Mutating an antibody against a capsid protein

Our target is a capsid protein, with this sequence: MIPYVLEGGVVAAAEVTIVKTPLIGPNLMFTSLSVLAMDDDNIIATFIEIGIINGTKLIPIDSTPGPFPANTSMTIYWPCMLGAGQGIYAKFSTPTDGDRLTVISHGILEKAVAYDFRASRMGP

We start from this antibody Fv, numbered sequentially along each chain: VH: QVQLVQSGAEVKKPGSSVKVSCKASGYNFTYYLMNWVRQAPGQGLEWMGWINPARDKTYYNPKFKGRVTITADKSTSTAYMELSSLRSEDTAVYYCARPDFETDGYYWGQGTTVTVSS VL: DIVMTQSPDSLAVSLGERATINCRSSQSVQDSQGDNYLEWYQQKPGQPPKLLIYKASNRASGVPDRFSGSGSGTDFTLTISSLQAEDVAVYYCFHQFGNPRTFGGGTKVEIK

The two are predicted to dock like this:
């Protein structure tokens, strides 16, 4: 199995900074195996939330209180499937200005086969 | 629910100092910066600085550097802004504000009127 | 420092007509992901500011849909599509893209 990496990065500038992956394109699905959120500095954000981007909405999945040790990550084990227009975000409270913030999901990207499931609903 | 409750109005003489308090409730005080913003009568909004209560770190707008001190008491969930060497142009309403995690916009305190007059 | 310049300083608009307020930043307030750290606030006399728009174009909860924000980078617009009597206020743009944070000078909106 060759994993696909769904990744977003941003340099922190705001009191609450959101880092986002790209959105899944039309006719594609991404099966997430893990999600991590990272802050690259010795001074870590005090609060991190990981969730789903669904079009224009952010849907929180999990969060953990800070502060974290430097160069650590928040990992969630909520595996999920993302369809077209969906992605993953990590929202950081009080990151240090200039920190590189990253959200990474390892998983599988494949063609959406919902039509095959719909057509084969009644059997093998 | 988030509430920011500020201390009462103050009347001060030029050259003195004022310390305005802002008591926070309804959220974890150490998760967010506390900002201070002022507004002179008939004038616009002016951002003064912030404190990170978790780290005891501050940033001051250079316009106020040397005269403003922002502190926090985590045990009471209270932020303070002290402005020294007061002048008549420091007459203003002073607000505390913190970001809303969902919208990034500010929740505002009710404001504290500081009047500097002889 | 990022300077926020609003225009016009004041604006008189007939009830039910469109009001348009512009805000220009001296530097981009857009991050590498395309998010614009630009907010619009409404302030009525004796009250704290009220958030209308965040991230340049998103309406805050409870804000009527006649308020809309647009623009990116350095040029932003607040539009009130059909001015109501309760919309008489001063409007401020504000950036949260680094330090210091700064407000625009404000735009006073009145009924013509």
């Amino acid at each position: 199995m060759i994993p696909y990496v769904l990744e977003g990065g941003v340099v922190a500038a705001a009191e609450v900074t959101i880092v986002k992956t790209p959105l899944i394109g039309p006719n594609l699905m991404f099966t997430s195996l893990s999600v991590l959120a990272m802050d690259d500095d010795n001074i870590i954000a005090t609060f991190i939330e990981i969730g789903i981007i669904n079009g224009t909405k952010l849907i929180p999945i999990d969060s953990t209180p800070g502060p974290f040790p430097a160069n650590t990550s928040m990992t969630i084990y909520w595996p999920c499937m993302l369809g077209a227009g969906q992605g993953i975000y990590a929202k950081f409270s009080t990151p240090t200005d200039g920190d590189r913030l990253t959200v990474i999901s390892h998983g599988i990207l494949e063609k959406a086969v919902a039509y095959d499931f719909r057509a084969s609903r009644m059997g093998p | 629910q988030v509430q920011l409750v500020q201390s009462g109005a103050e009347v001060k003489k030029p050259g003195s100092s004022v310390k305005v308090s802002c008591k926070a409730s309804g959220y974890n005080f150490t998760y967010y910066l506390m900002n201070w913003v002022r507004q002179a009568p008939g004038q616009g909004l002016e951002w003064m600085g912030w404190i990170n209560p978790a780290r005891d770190k501050t940033y001051y707008n250079p316009k106020f550097k040397g005269r403003v001190t922002i502190t926090a008491d985590k045990s009471t969930s209270t932020a303070y802004m002290e402005l020294s060497s007061l002048r008549s142009e420091d007459t203003a309403v002073y607000y505390c504000a913190r970001p809303d995690f969902e919208t990034d916009g500010y929740y505002w305190g009710q404001g504290t009127t500081v009047t500097v007059s002889s | 420092d990022i300077v926020m310049t609003q225009s016009p300083d004041s604006l008189a608009v007939s009830l039910g007509e469109r009001a348009t307020i512009n805000c220009r930043s001296s530097q981009s307030v857009q991050d590498s992901q395309g998010d614009n750290y630009l907010e619009w606030y409404q302030q009525k006399p004796g009250q704290p500011p009220k958030l209308l728009i965040y991230k340049a174009s998103n309406r805050a909860s409870g804000v009527p849909d006649r308020f809309s924000g647009s623009g990116s980078g350095t040029d932003f617009t607040l539009t009130i599509s059909s001015l109501q009597a309760e919309d008489v206020a001063v409007y401020y743009c504000f950036h949260q893209f680094g330090n210091p944070r700064t407000f625009g000078g404000g735009t006073k909106v009145e009924i013509k």

The interfaces here are computer models, and every effect on binding is predicted from them, not measured.

We begin with light G98W+R101K, and predicted binding is greatly reduced. In the starting design, our reference, light G98 makes a backbone hydrogen bond with target A13, and light R101 forms a salt bridge with target E15. The variant has no reliable pose. Tryptophan may crowd the CDR-L3 loop, or lysine may replace arginine poorly, but we cannot separate the two.

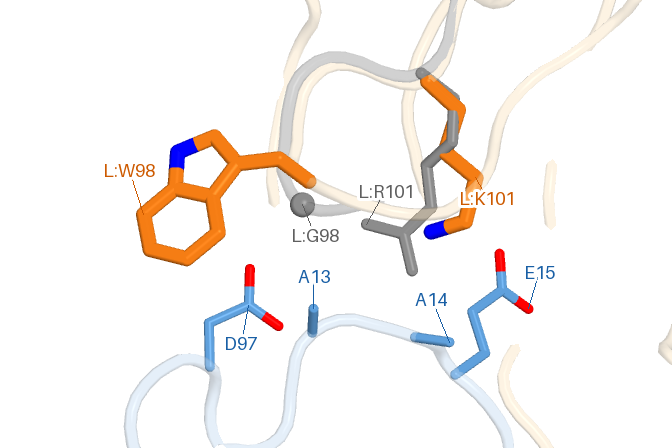
Light G98W+R101K is laid onto the reference pose near target A13, A14, E15 and D97, with old side chains gray, new ones orange and target residues blue. Throughout, dashed lines are the polar contacts of just the one model drawn; the text counts only contacts that most of the models share.

Next door, light F97T is expected to hurt badly. The phenylalanine rests against target A13, and with threonine no convincing pose emerges. Perhaps the ring also supports the loop in a way a small polar residue cannot.

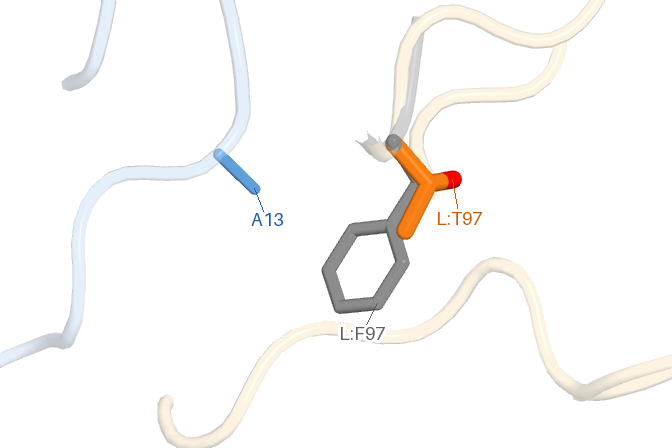
Light F97T is laid onto the reference pose beside target A13.

In CDR-H3, heavy F101W improves predicted binding. The phenylalanine lies against target V16, F47, E49, K91 and S93, with a backbone hydrogen bond to K91. Tryptophan keeps all this and reaches target F92, so the larger ring probably fills the site better. Heavy E102 also no longer sits close to the like-charged target E49. This becomes the reference.

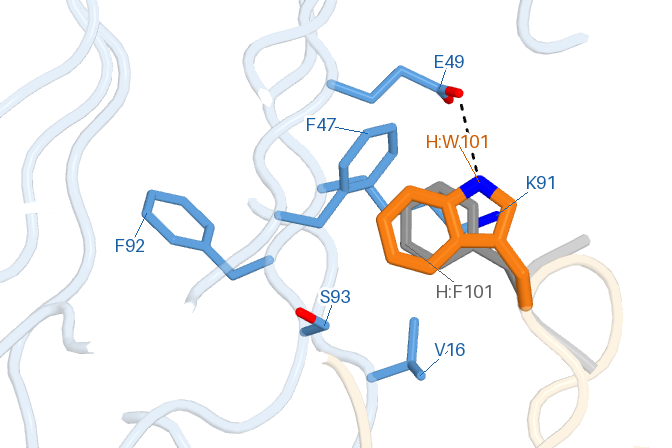
Heavy F101W is shown with target V16, F47, E49, K91, F92 and S93.

Heavy N35R, in CDR-H1, is predicted to be damaging. Asparagine hydrogen bonds to target E15, whereas arginine forms a salt bridge with it. That sounds attractive, but light R101 already pairs with this glutamate, and another long, positive side chain may be hard to accommodate.

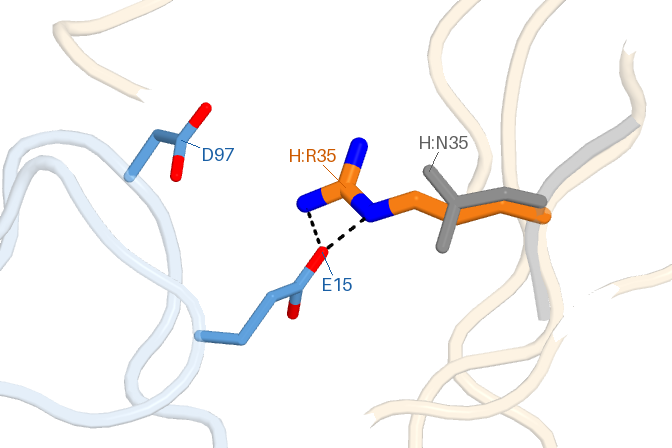
Heavy N35R is shown near target E15 and D97, with the old binder laid onto the new pose.

Now take heavy W50N+E102D, which is expected to help. Heavy W50, in CDR-H2, has no consistent target contact, and asparagine just grazes target E15. Heavy E102 by now only brushes target K91, while the shorter aspartate forms a salt bridge with it. Heavy D104 and Y106 also gain contact with target E15, although heavy W101 loses target F92. We cannot credit either mutation alone, and both enter the reference.

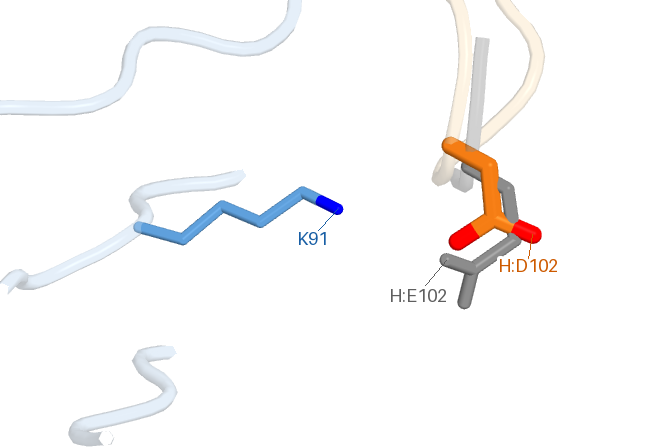
Heavy E102D is shown with target K91.

With heavy P99V, predicted binding falls sharply. Proline sits against target E15 and V16, while valine holds no lasting contact. Heavy N35 also loses its hydrogen bond to target E15, and heavy W101 leaves target F47. The rigid proline probably shapes CDR-H3 for its neighbors.

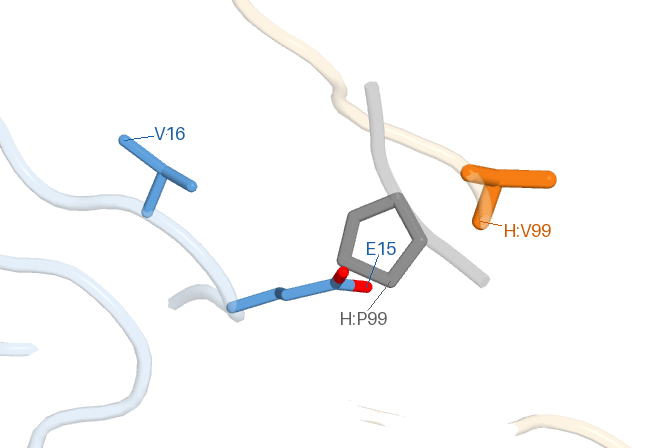
Heavy P99V is shown with target E15 and V16.

Heavy R55K leaves predicted binding about the same. Both residues lean on target I44 from CDR-H2, so either long side chain seems adequate. We keep arginine.

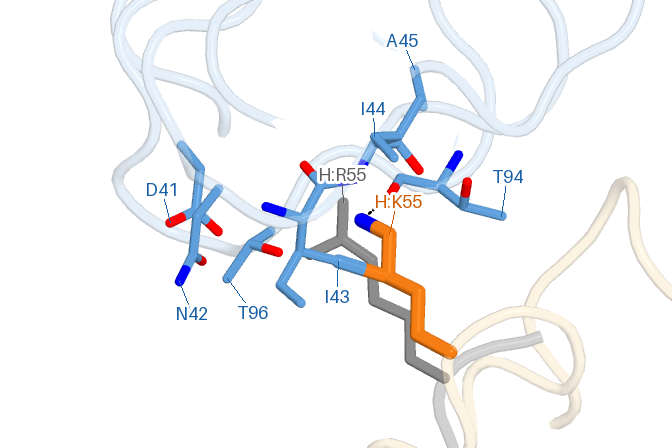
Heavy R55K is shown with target D41, N42, I43, I44, A45, T94 and T96.

Back in CDR-H1, heavy L33I is predicted to be tolerated. Isoleucine, similar in size and just as hydrophobic, meets target E15 and T94 as leucine does. Heavy N50 gains a hydrogen bond to target E15, while heavy D104 and Y106 lose contact with it. With no net benefit, leucine stays.

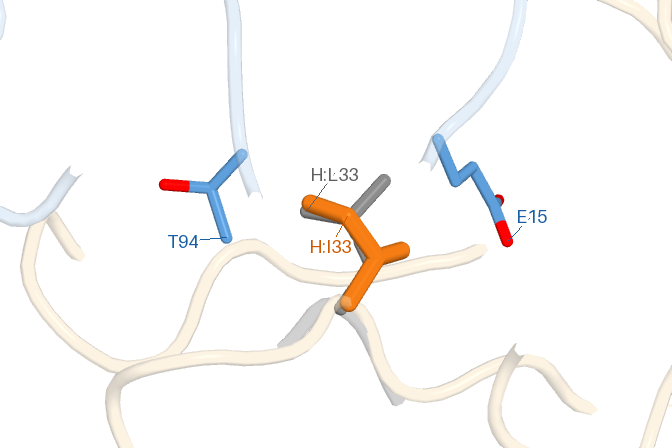
Heavy L33I is shown with target E15 and T94.

The combination heavy Y106H + light R101Y is expected to hurt severely. Heavy Y106 hydrogen bonds to target E15, and histidine makes no stable contact. Light R101 has salt bridges to target E15 and D97 and a hydrogen bond to the backbone of target A13. Tyrosine there touches target A14 and hydrogen bonds to E15, but supplies no charge, and the pose shifts. Losing the salt bridges is a plausible cause, though neither mutation is tested alone.

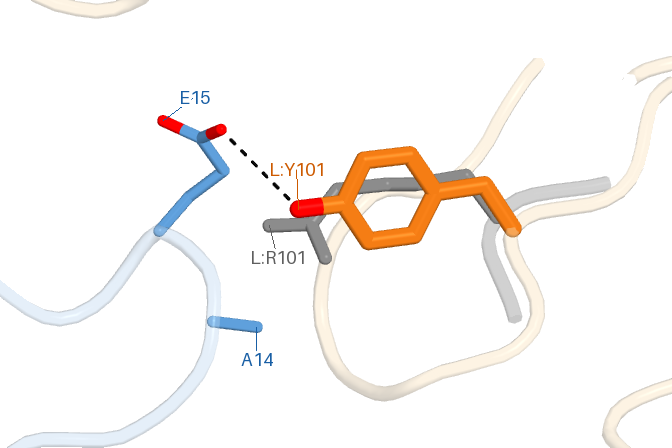
Light R101Y is shown with target A14 and E15, with the old binder laid onto the new pose.

For heavy D104G, predicted binding is essentially unchanged. The aspartate, in CDR-H3, hydrogen bonds to the backbone of target E15 and V16, whereas glycine scarcely reaches V16. Even the salt bridge from heavy D102 to target K91 disappears. Light Q96 picks up contacts with target A14 and E15, which may compensate. We retain aspartate.

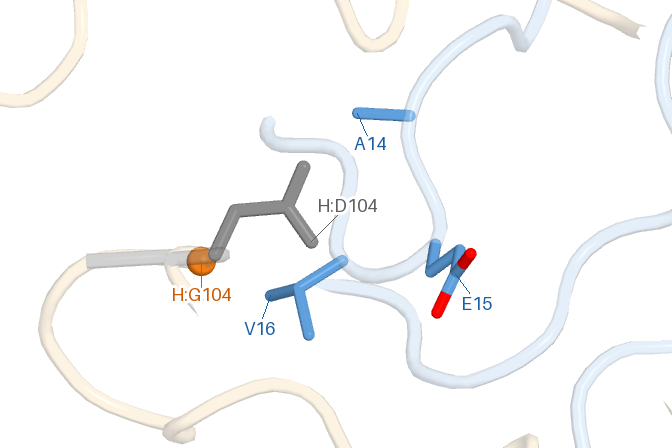
Heavy D104G is shown with target A14, E15 and V16.

Heavy W101I brings a large drop in predicted binding. Isoleucine still touches target V16, F47 and K91, but gives up E49, S93 and the backbone hydrogen bond to K91. Heavy D104 loses its hydrogen bonds too. Hydrophobicity alone appears insufficient here, and the site seems to need a broad, flat ring.

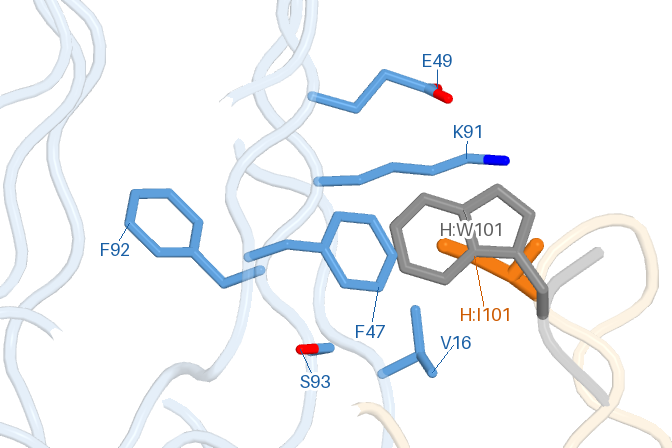
Heavy W101I is shown with target V16, F47, E49, K91, F92 and S93.

Heavy R55S+W101Y is predicted to be very damaging. Serine still contacts target I44, as arginine does. Tyrosine, however, trades the tryptophan's close packing for glancing contacts with target E15, T17, I18, K91, S93 and T94. The contacts point toward the tyrosine, but this variant cannot establish that.

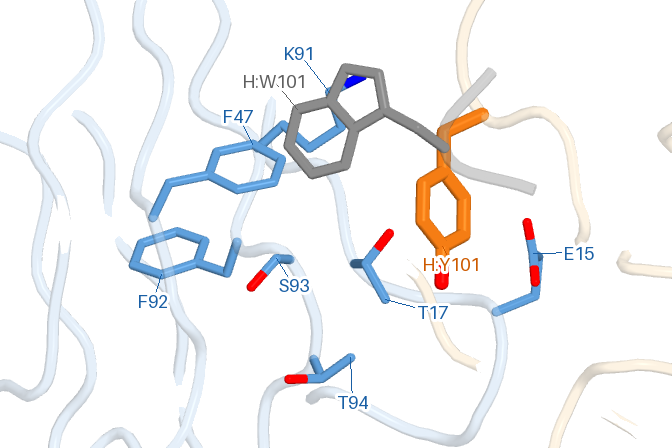
Heavy W101Y is shown with target E15, T17, F47, K91, F92, S93 and T94.

What about heavy W101Y alone? Predicted binding is again greatly reduced, and the tryptophan's seat against target V16, F47 and K91 gives way to no dependable pose. So tyrosine is enough for a large loss, and the serine's effect remains unknown. Since phenylalanine fits here in the starting design, the site may have no room or partner for the hydroxyl.

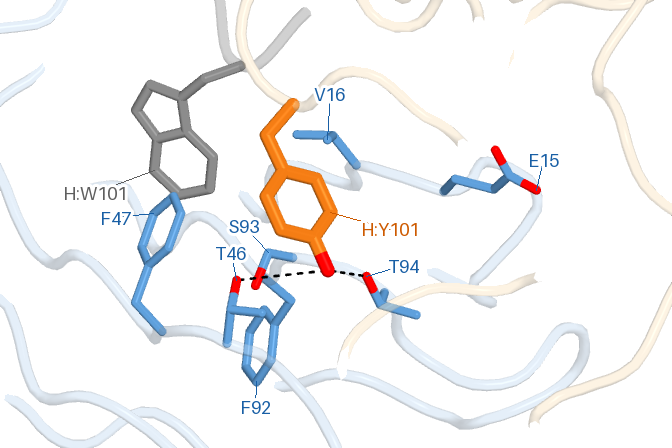
Heavy W101Y is shown with target E15, V16, T46, F47, F92, S93 and T94.

We then have heavy Y106L + light Y37D, expected to hurt a great deal. Leucine cannot make the hydrogen bond from heavy Y106 to target E15. In CDR-L1, light Y37 covers target A14, while aspartate only skims A13 and A14. Heavy D102 also loses its salt bridge. A charge is probably a poor match for these alanines, but either mutation could be responsible.

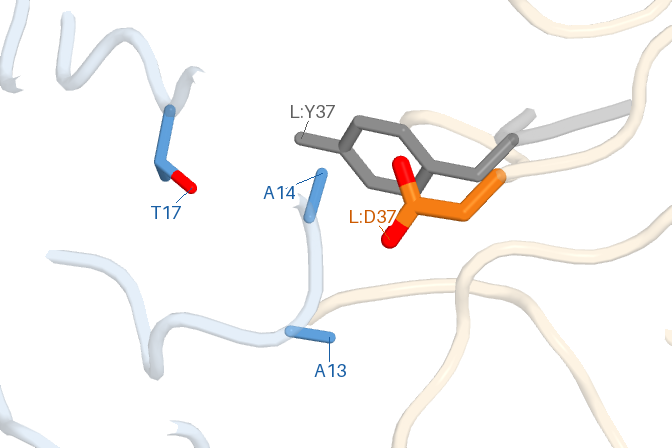
Light Y37D is shown with target A13, A14 and T17.

Heavy Y31F is predicted to be roughly neutral. Both rings, in CDR-H1, lie against target F47 and P65, and the backbone hydrogen bond to target S93 persists. The hydroxyl seems dispensable, and the reference stands.

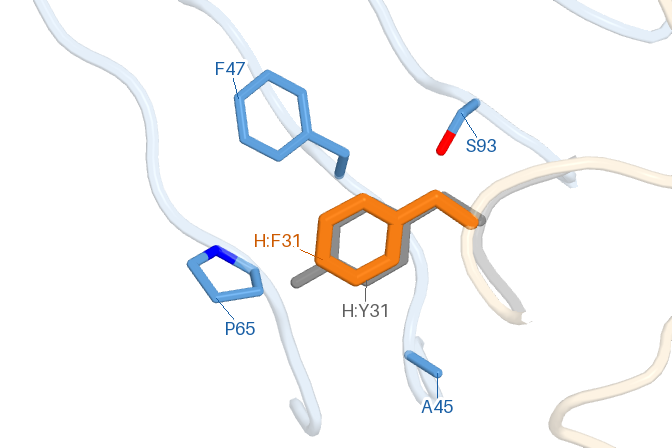
Heavy Y31F is shown with target A45, F47, P65 and S93.

Heavy L33Y is predicted to be advantageous. Tyrosine keeps the leucine's contacts with target E15 and T94, and extends to target P95, packing against it and hydrogen bonding to its backbone. The changes around target E15 match those seen with isoleucine, so the new reach to P95 is the likely source of the gain. We carry it forward.

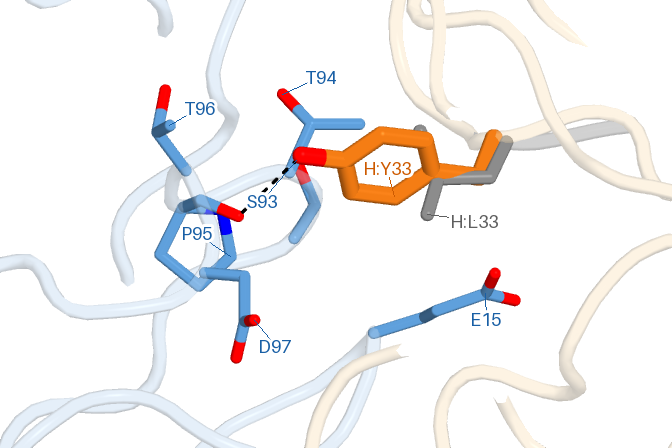
Heavy L33Y is shown with target E15, S93, T94, P95, T96 and D97.

Our best design, then, carries heavy L33Y+W50N+F101W+E102D. Its modeled interface is confident, and its predicted binding is much improved over the start.

Here is its sequence: VH: QVQLVQSGAEVKKPGSSVKVSCKASGYNFTYYYMNWVRQAPGQGLEWMGNINPARDKTYYNPKFKGRVTITADKSTSTAYMELSSLRSEDTAVYYCARPDWDTDGYYWGQGTTVTVSS VL: DIVMTQSPDSLAVSLGERATINCRSSQSVQDSQGDNYLEWYQQKPGQPPKLLIYKASNRASGVPDRFSGSGSGTDFTLTISSLQAEDVAVYYCFHQFGNPRTFGGGTKVEIK

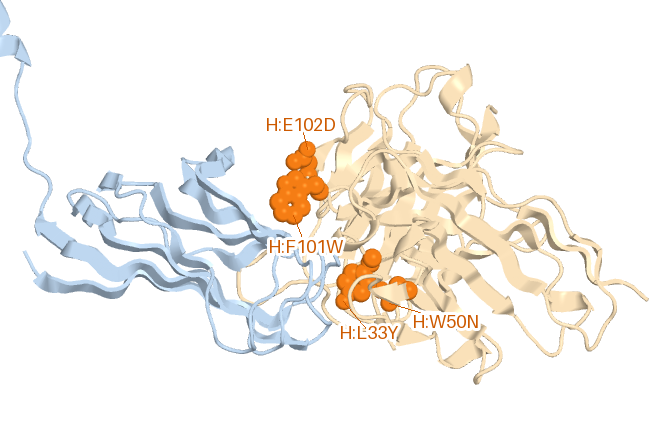
The final complex shows the target in pale blue, the binder in pale orange and the side chains that differ from the start as orange spheres.

So what does this target want? The predictions favor a large aromatic ring at heavy 101, preferably tryptophan, against target V16, F47 and K91, with proline at heavy 99. They favor tyrosine at heavy 33 to reach target P95, and phenylalanine at light 97 against target A13. Around target E15, they favor asparagine at heavy 35 and, on the evidence of paired mutations, arginine at light 101. Paired changes also support heavy N50 with D102, and keeping heavy Y106, light Y37 and light G98.

There is some freedom at heavy 31 for either ring tried, at heavy 55 for lysine and at heavy 104 for glycine. The predictions argue against tyrosine or isoleucine at heavy 101, valine at heavy 99, threonine at light 97, and arginine at heavy 35, even though it offers a salt bridge.